Editing a minibinder against a Brucella peptidyl-prolyl isomerase

A phenylalanine on a helix of the target marks this binding site, and the starting minibinder gathers side chains from two helices and a loop around it. The target is a probable peptidyl-prolyl cis-trans isomerase from Brucella abortus biovar 1. All structures and outcomes here come from computer predictions of the interface, and none has been measured.

Target sequence: ADPENTVILKLKDGDVALEIRPDLAPKHVAQIKKLVREGAYNGVAFHRVIPGFMAQTGDVKFGNMDKGFDAARVGTGGSNYPDLPAEFSKEPFVRGTVGMARSQNPNSANSQFFIMFDDGPFLNGQYTVVGKVVSGMDAVDKIKKGSEAENGAVKNPDKIIKATIEADTK

Starting binder, 72 residues: MTFEKFLELVEKYAKKRGFSDEEIKEALEDIEESWNLAEPNMPSDKDKKFFYLMIIIEYSGIGVPYKEVINR

Predicted structure:
Amino acid sequence: ADPENTVILKLKDGDVALEIRPDLAPKHVAQIKKLVREGAYNGVAFHRVIPGFMAQTGDVKFGNMDKGFDAARVGTGGSNYPDLPAEFSKEPFVRGTVGMARSQNPNSANSQFFIMFDDGPFLNGQYTVVGKVVSGMDAVDKIKKGSEAENGAVKNPDKIIKATIEADTK
Amino acid sequence: MTFEKFLELVEKYAKKRGFSDEEIKEALEDIEESWNLAEPNMPSDKDKKFFYLMIIIEYSGIGVPYKEVINR
């Protein structure tokens, strides 16, 4: 895998390597890489984790458990960078796919992303795919789950301990 | 839950939250467009449930409770 396009997420149960795809989503990938390099994702909660569906993280504004975590607002925030235009592709949502969270406006993604636990073809063509897990899916499977009845909200969530671009760790 | 029933829930909660008739119409039309694109890829009730949950997340300002979709 290309180290310049690999994000390493350190989680409590192991490291997760995400291959990111600038060919699929150039603007999204550029913003994610910038935020990773700035340390913006370090400490950020997996605030919505729906069993059998996906784990969502990346609210750098309200979701940082080391810097003023806001349980009431987590999920509504993003970075100080502009929202991103949709970069929909034919890449399917399968187990391990990484997609960008957004509101009803398809051009509203910013910093939040989700990792699929299982195939989700109902998302195909309607969410931007930024990449996929290439190692460490067992650690992703162990991310603390919320309940469906509580919108996947997680009590005392797991966090991204540290995010790095693999090319930077040499 | 059927898609028609889901749209009824969206409309109900949007009215409760004070959205205008025009805002509601636009939201329902956008949701129907999304459904039409996704529907060929939703062979199971599980897929439909997760589709509804993603719509609820996208339209969090409308405030459809998750339990309306997942309970019975």
């Amino acid at each position: 895998a290309d180290p310049e396009n690999t994000v390493i997420l350190k989680l409590k149960d192991g490291d997760v390597a995400l291959e990111i795809r600038p060919d699929l989503a150039p603007k999204h990938v550029a913003q994610i890489k910038k935020l990773v390099r700035e340390g913006a994702y370090n400490g950020v909660a997996f605030h919505r984790v729906i069993p059998g569906f996906m784990a969502q993280t990346g609210d750098v504004k309200f979701g940082n458990m080391d810097k003023g975590f806001d349980a009431a607002r987590v999920g509504t925030g993003g970075s100080n960078y502009p929202d991103l235009p949709a970069e929909f592709s034919k890449e399917p949502f399968v187990r391990g796919t990484v997609g960008m969270a957004r509101s009803q406006n398809p051009n509203s993604a910013n910093s939040q992303f989700f990792i699929m636990f299982d195939d989700g073809p109902f998302l195909n063509g309607q969410y931007t795919v930024v990449g996929k897990v290439v190692s460490g899916m067992d650690a992703v499977d162990k991310i603390k789950k919320g309940s469906e009845a509580e919108n996947g909200a997680v009590k005392n969530p797991d966090k991204i301990i540290k995010a790095t671009i693999e090319a930077d760790t040499k | 839950m059927t898609f028609e029933k889901f749209l009824e829930l969206v409309e109900k909660y949007a009215k409760k939250r004070g959205f205008s008739d025009e805002e509601i119409k636009e939201a329902l039309e956008d949701i129907e467009e999304s459904w039409n694109l996704a529907e060929p890829n939703m062979p199971s009730d599980k897929d439909k449930k997760f589709f509804y949950l993603m719509i609820i997340i996208e339209y969090s300002g409308i405030g459809v409770p998750y339990k309306e979709v997942i309970n019975r």

That phenylalanine, F122, forms a nonpolar patch with the target's F53 and L123. The site also has polar target residues, including R102, Q104 and Q126, along with R48 and the loop from E148 to N151. Every edit is made in the binder, and each mutant is compared with the template, meaning the best design so far.

1. I70E replaces an isoleucine in the binder's fourth helix that rests against target E148. Predicted binding is essentially unchanged, and the template stays. The glutamate keeps that contact despite the like charges, which suggests that repulsion costs little here.

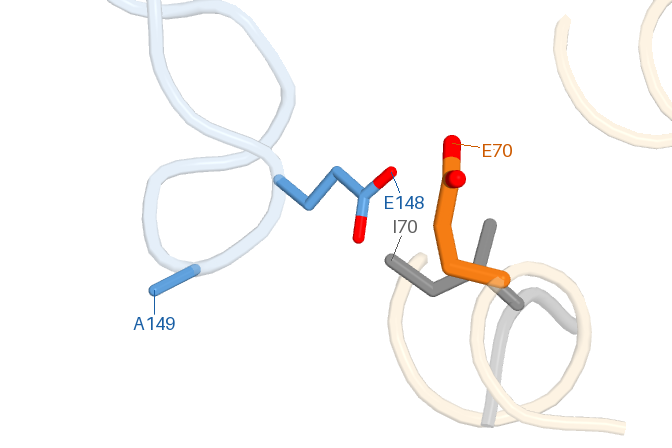
I70E near target E148 and A149, with the old side chain gray, the new one orange and target residues blue. These views use one predicted model apiece and draw its polar contacts as dashes; the text follows the consensus of the predictions, so the two can differ.

2. I57A shortens a third-helix side chain that lies against target R48. The mutant comes out slightly behind in the prediction and is set aside. Alanine only grazes target R48 and N151, and binder E58 loses its salt bridge to target R102. Either loss could explain the small cost.

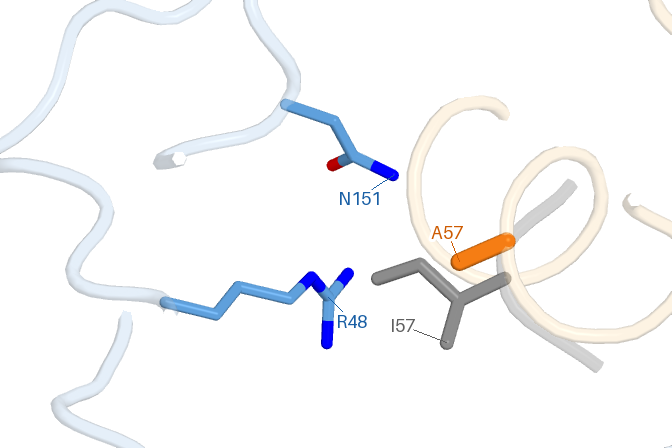
I57A with target R48 and N151.

3. L37I alters a second-helix leucine that touches target Q126. The prediction hardly moves, so leucine stays. Isoleucine reaches the same glutamine, and the position of the branch seems to matter little.

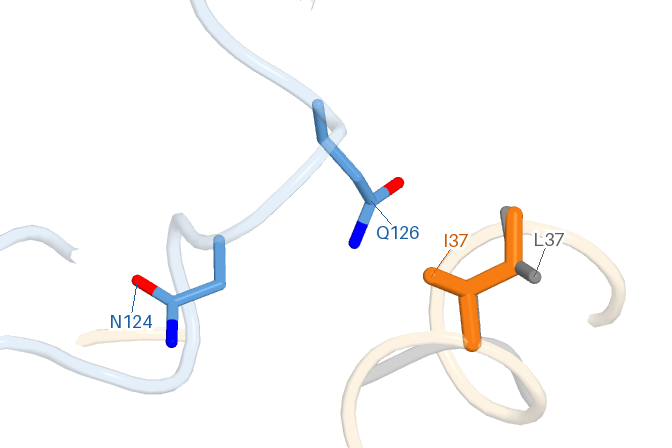
L37I with target N124 and Q126.

4. I70K puts lysine in place of the isoleucine beside target E148. It is predicted to destabilize the complex greatly and is discarded. The lysine finds no lasting partner, the binder shifts, and binder E58 loses its polar links to target R102, Q104 and Y127. Since glutamate is tolerated here, holding the contact and the pose appears to matter more than offering an opposite charge.

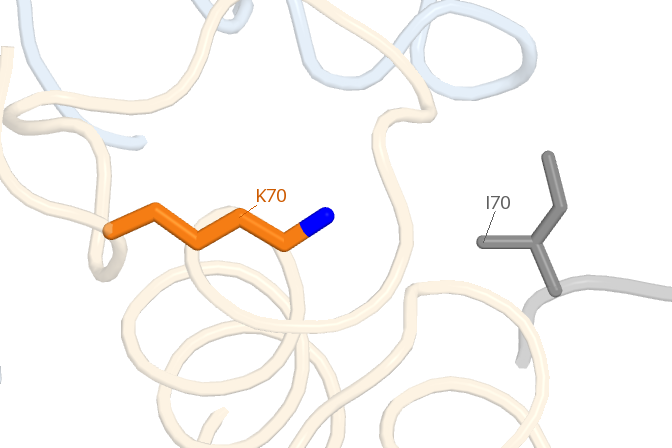
I70K, with the old binder laid onto the new pose and no target residue close enough to draw.

5. A38M enlarges a second-helix alanine that sits against target F122. Predicted binding is weaker, and alanine is retained. Methionine contacts target F122, L123 and Q126, but binder S34 loses its hydrogen bonds to Q126. The added bulk probably disturbs a close fit.

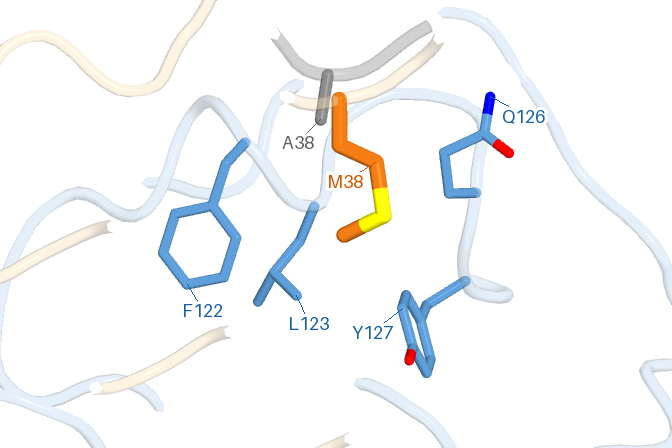
A38M with target F122, L123, Q126 and Y127.

6. E58D shortens a third-helix glutamate that forms a salt bridge with target R102, touches S103, and both contacts and hydrogen-bonds to Q104 and Y127. The edit is predicted to stabilize the complex, and this mutant becomes the template. Aspartate keeps the salt bridge, the bond to Y127 and the backbone bond to Q104, giving up only the packing against Q104. A shorter, less flexible side chain may hold the same network at lower cost.

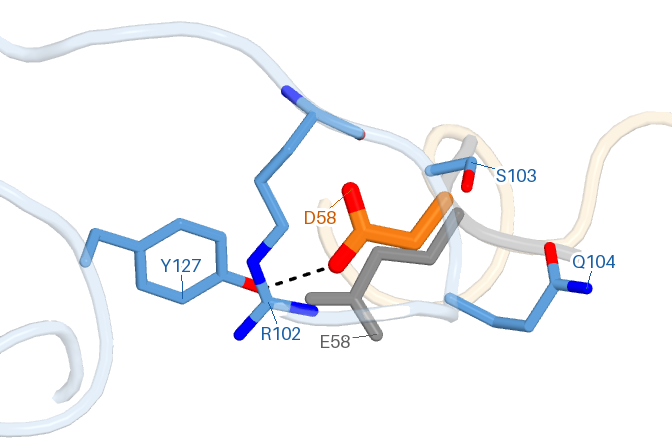
E58D with target R102, S103, Q104 and Y127.

7. S34R/F50Y/R72N changes a second-helix serine bonded to target Q126, a third-helix phenylalanine against target G52, F53 and F122, and a terminal arginine with no stable partner. The prediction is a tie, and the template stands. Binder R34 hydrogen-bonds to target Q126 and Y127 but approaches the positive R102. Binder Y50 adds bonds to target E148 and the P51 backbone, while N72 stays free. Losses elsewhere, including the bond from binder Y66 to target R48, may offset these gains.

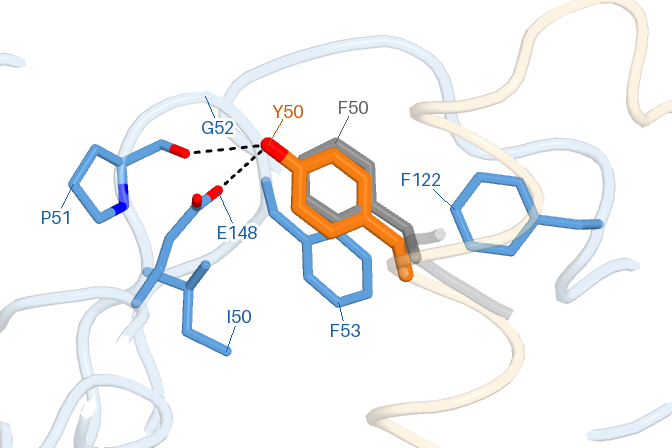
F50Y with target I50, P51, G52, F53, F122 and E148.

8. K46H/Y59W/Y66Q replaces a third-helix lysine paired with target D118, a loop tyrosine against target Q104, and a fourth-helix tyrosine bonded to target R48 and N151. This mutant falls far behind in the prediction and is dropped. Histidine loses the salt bridge, tryptophan stays on Q104, and glutamine touches target E150 and N151 without the former hydrogen bonds. Binder D58 also loses its salt bridge to target R102. The combined polar losses may be responsible, but no single edit can be blamed.

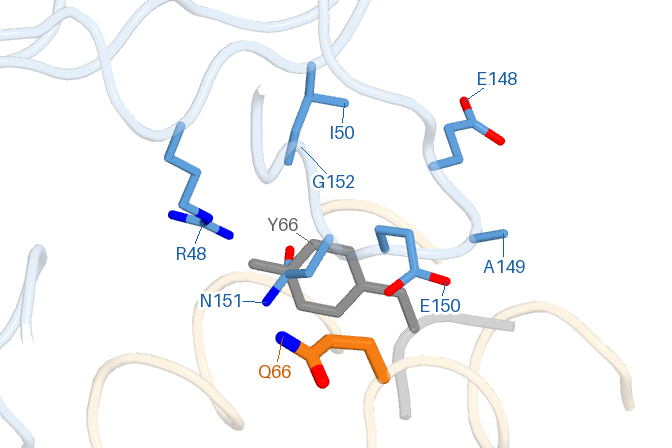
Y66Q with target R48, I50 and the stretch from E148 to G152.

9. F50H swaps the ring that lies against target G52, F53 and F122. It is expected neither to help nor to hurt, and phenylalanine remains. Histidine lets go of G52 but still meets both target phenylalanines, so a smaller, more polar ring apparently suffices.

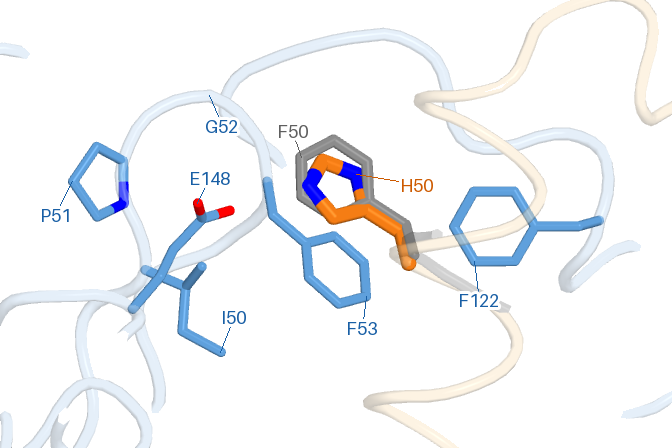
F50H with target I50, P51, G52, F53, F122 and E148.

10. I57A again removes the isoleucine against target R48, now in the template carrying D58. Predicted binding is slightly weaker, and the mutant is not kept. Alanine scarcely reaches target R48 and N151, and binder K46 loses its salt bridge to target D118. Reduced contact with R48 is common to both I57A mutants and is a plausible cause.

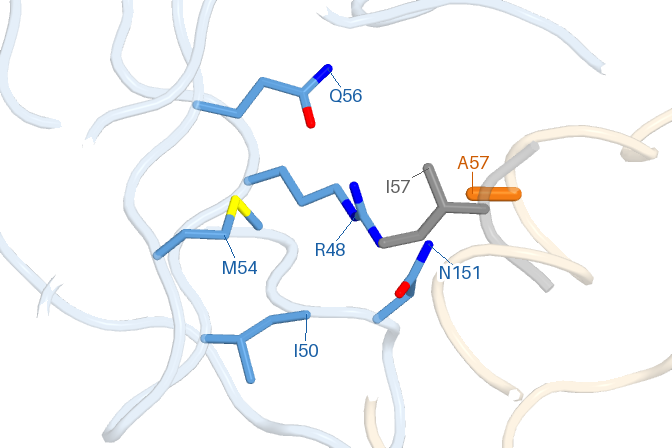
I57A with target R48, I50, M54, Q56 and N151.

11. D30E/S34R/I57A changes a second-helix aspartate with no regular contact, the serine bonded to target Q126, and the isoleucine against target R48. The combination comes out slightly ahead in the prediction, and all three edits enter the template. Binder R34 lies along target Q126 and hydrogen-bonds to it and to Y127, despite the nearby R102. Binder E30 just brushes target Q104, as A57 does R48, and the salt bridges of binder K46 and D58 disappear. Because I57A alone is expected to hurt slightly, its companions probably compensate, though their shares cannot be separated.

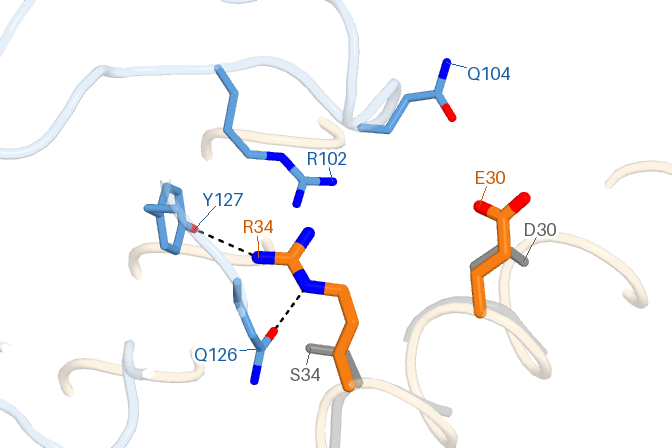
S34R and D30E with target R102, Q104, Q126 and Y127.

12. L37M puts an unbranched side chain in place of the leucine touching target Q126. The mutant is level with the template in the prediction and is not adopted. Methionine reaches target G125 as well, but that extra contact seems to be worth little.

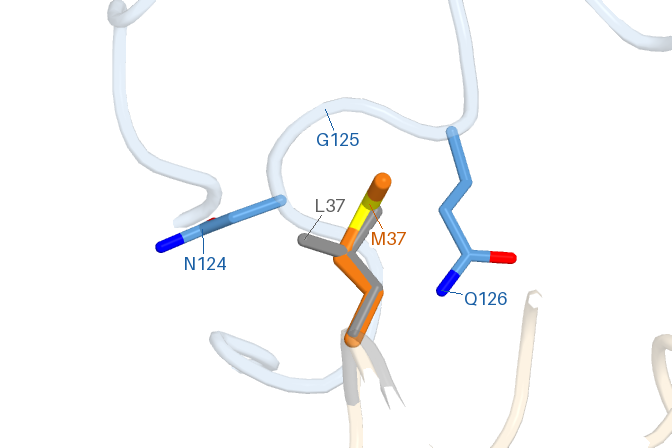
L37M with target N124, G125 and Q126.

13. Y66A removes the fourth-helix ring that now touches and hydrogen-bonds to target N151. Predicted binding is stronger, making this the new template. Alanine still touches N151, while binder L53 gains contact with target I50 and backbone hydrogen bonds to R48 and N151. Removing the ring may let the third helix settle closer. Those bonds also appear with I70K, however, so they cannot be the whole explanation.

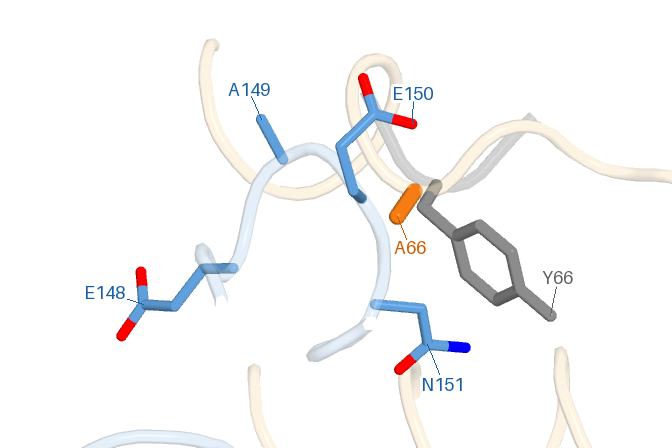
Y66A with target E148, A149, E150 and N151.

14. F51W enlarges a third-helix ring that now only skims target F122 and Q126. No clear change in binding is predicted, and the template is retained. Tryptophan makes firmer contact with F122 and binder K67 pairs with target E150, but binder L37 leaves Q126. These changes may cancel.

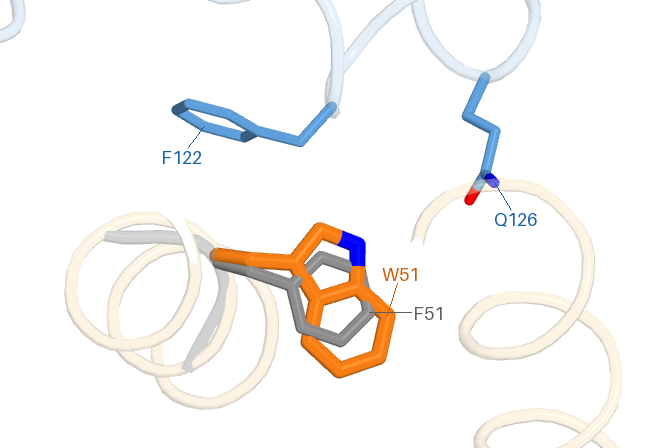
F51W with target F122 and Q126.

15. K67D reverses the charge of a fourth-helix residue resting on target A149. The predicted effect is negligible, so lysine stays. Aspartate keeps the contact and adds a hydrogen bond between the two backbones. Neither interaction needs a particular charge, which may explain the tolerance.

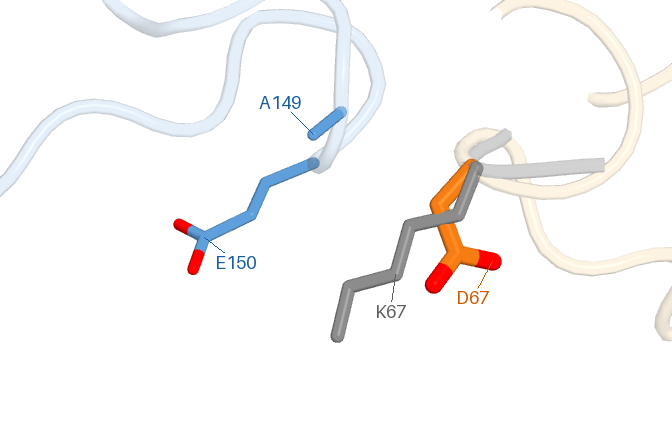
K67D with target A149 and E150.

The best design is mutant 13, which carries D30E/S34R/I57A/E58D/Y66A. It comes out far ahead of the starting binder in the prediction, and its interface is modelled with confidence.

Final binder: MTFEKFLELVEKYAKKRGFSDEEIKEALEEIEERWNLAEPNMPSDKDKKFFYLMIIADYSGIGVPAKEVINR

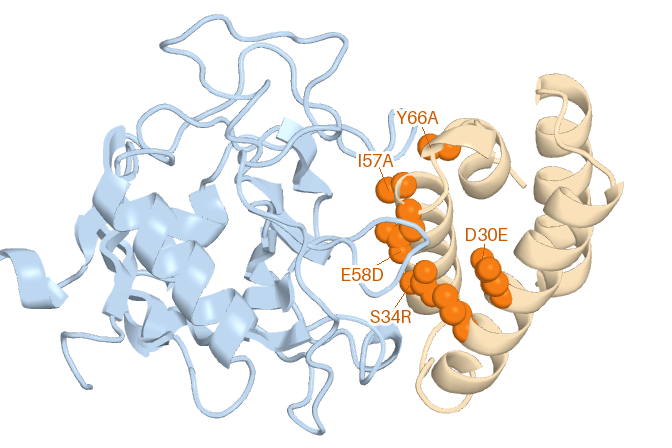
The final complex, with the target pale blue, the binder pale orange and the side chains that differ from the start as orange spheres.

The predictions favor a binder that covers the target's nonpolar patch without crowding it. Binder A38, M42, D47 and F50 surround target F122, while binder M54 meets target F53, F114, L123 and Y127. Alanine is preferred to methionine at position 38, and position 50 accepts histidine as well as phenylalanine. The roles of binder M42, D47 and M54, like the salt bridge from binder K49 to target E148, rest on modelled contacts alone.

Among the polar contacts, the predictions favor aspartate at binder position 58, bonded to target Q104 and Y127. They also favor alanine at 66, with the backbone of binder L53 engaging target R48 and N151. Arginine at 34 reaches target Q126 and Y127, though its support comes only in combination with D30E and I57A. Positions 37, 51 and 67 tolerate the replacements tried without gaining from them. The edits to avoid are I70K, the K46H/Y59W/Y66Q combination, A38M and, more mildly, I57A on its own.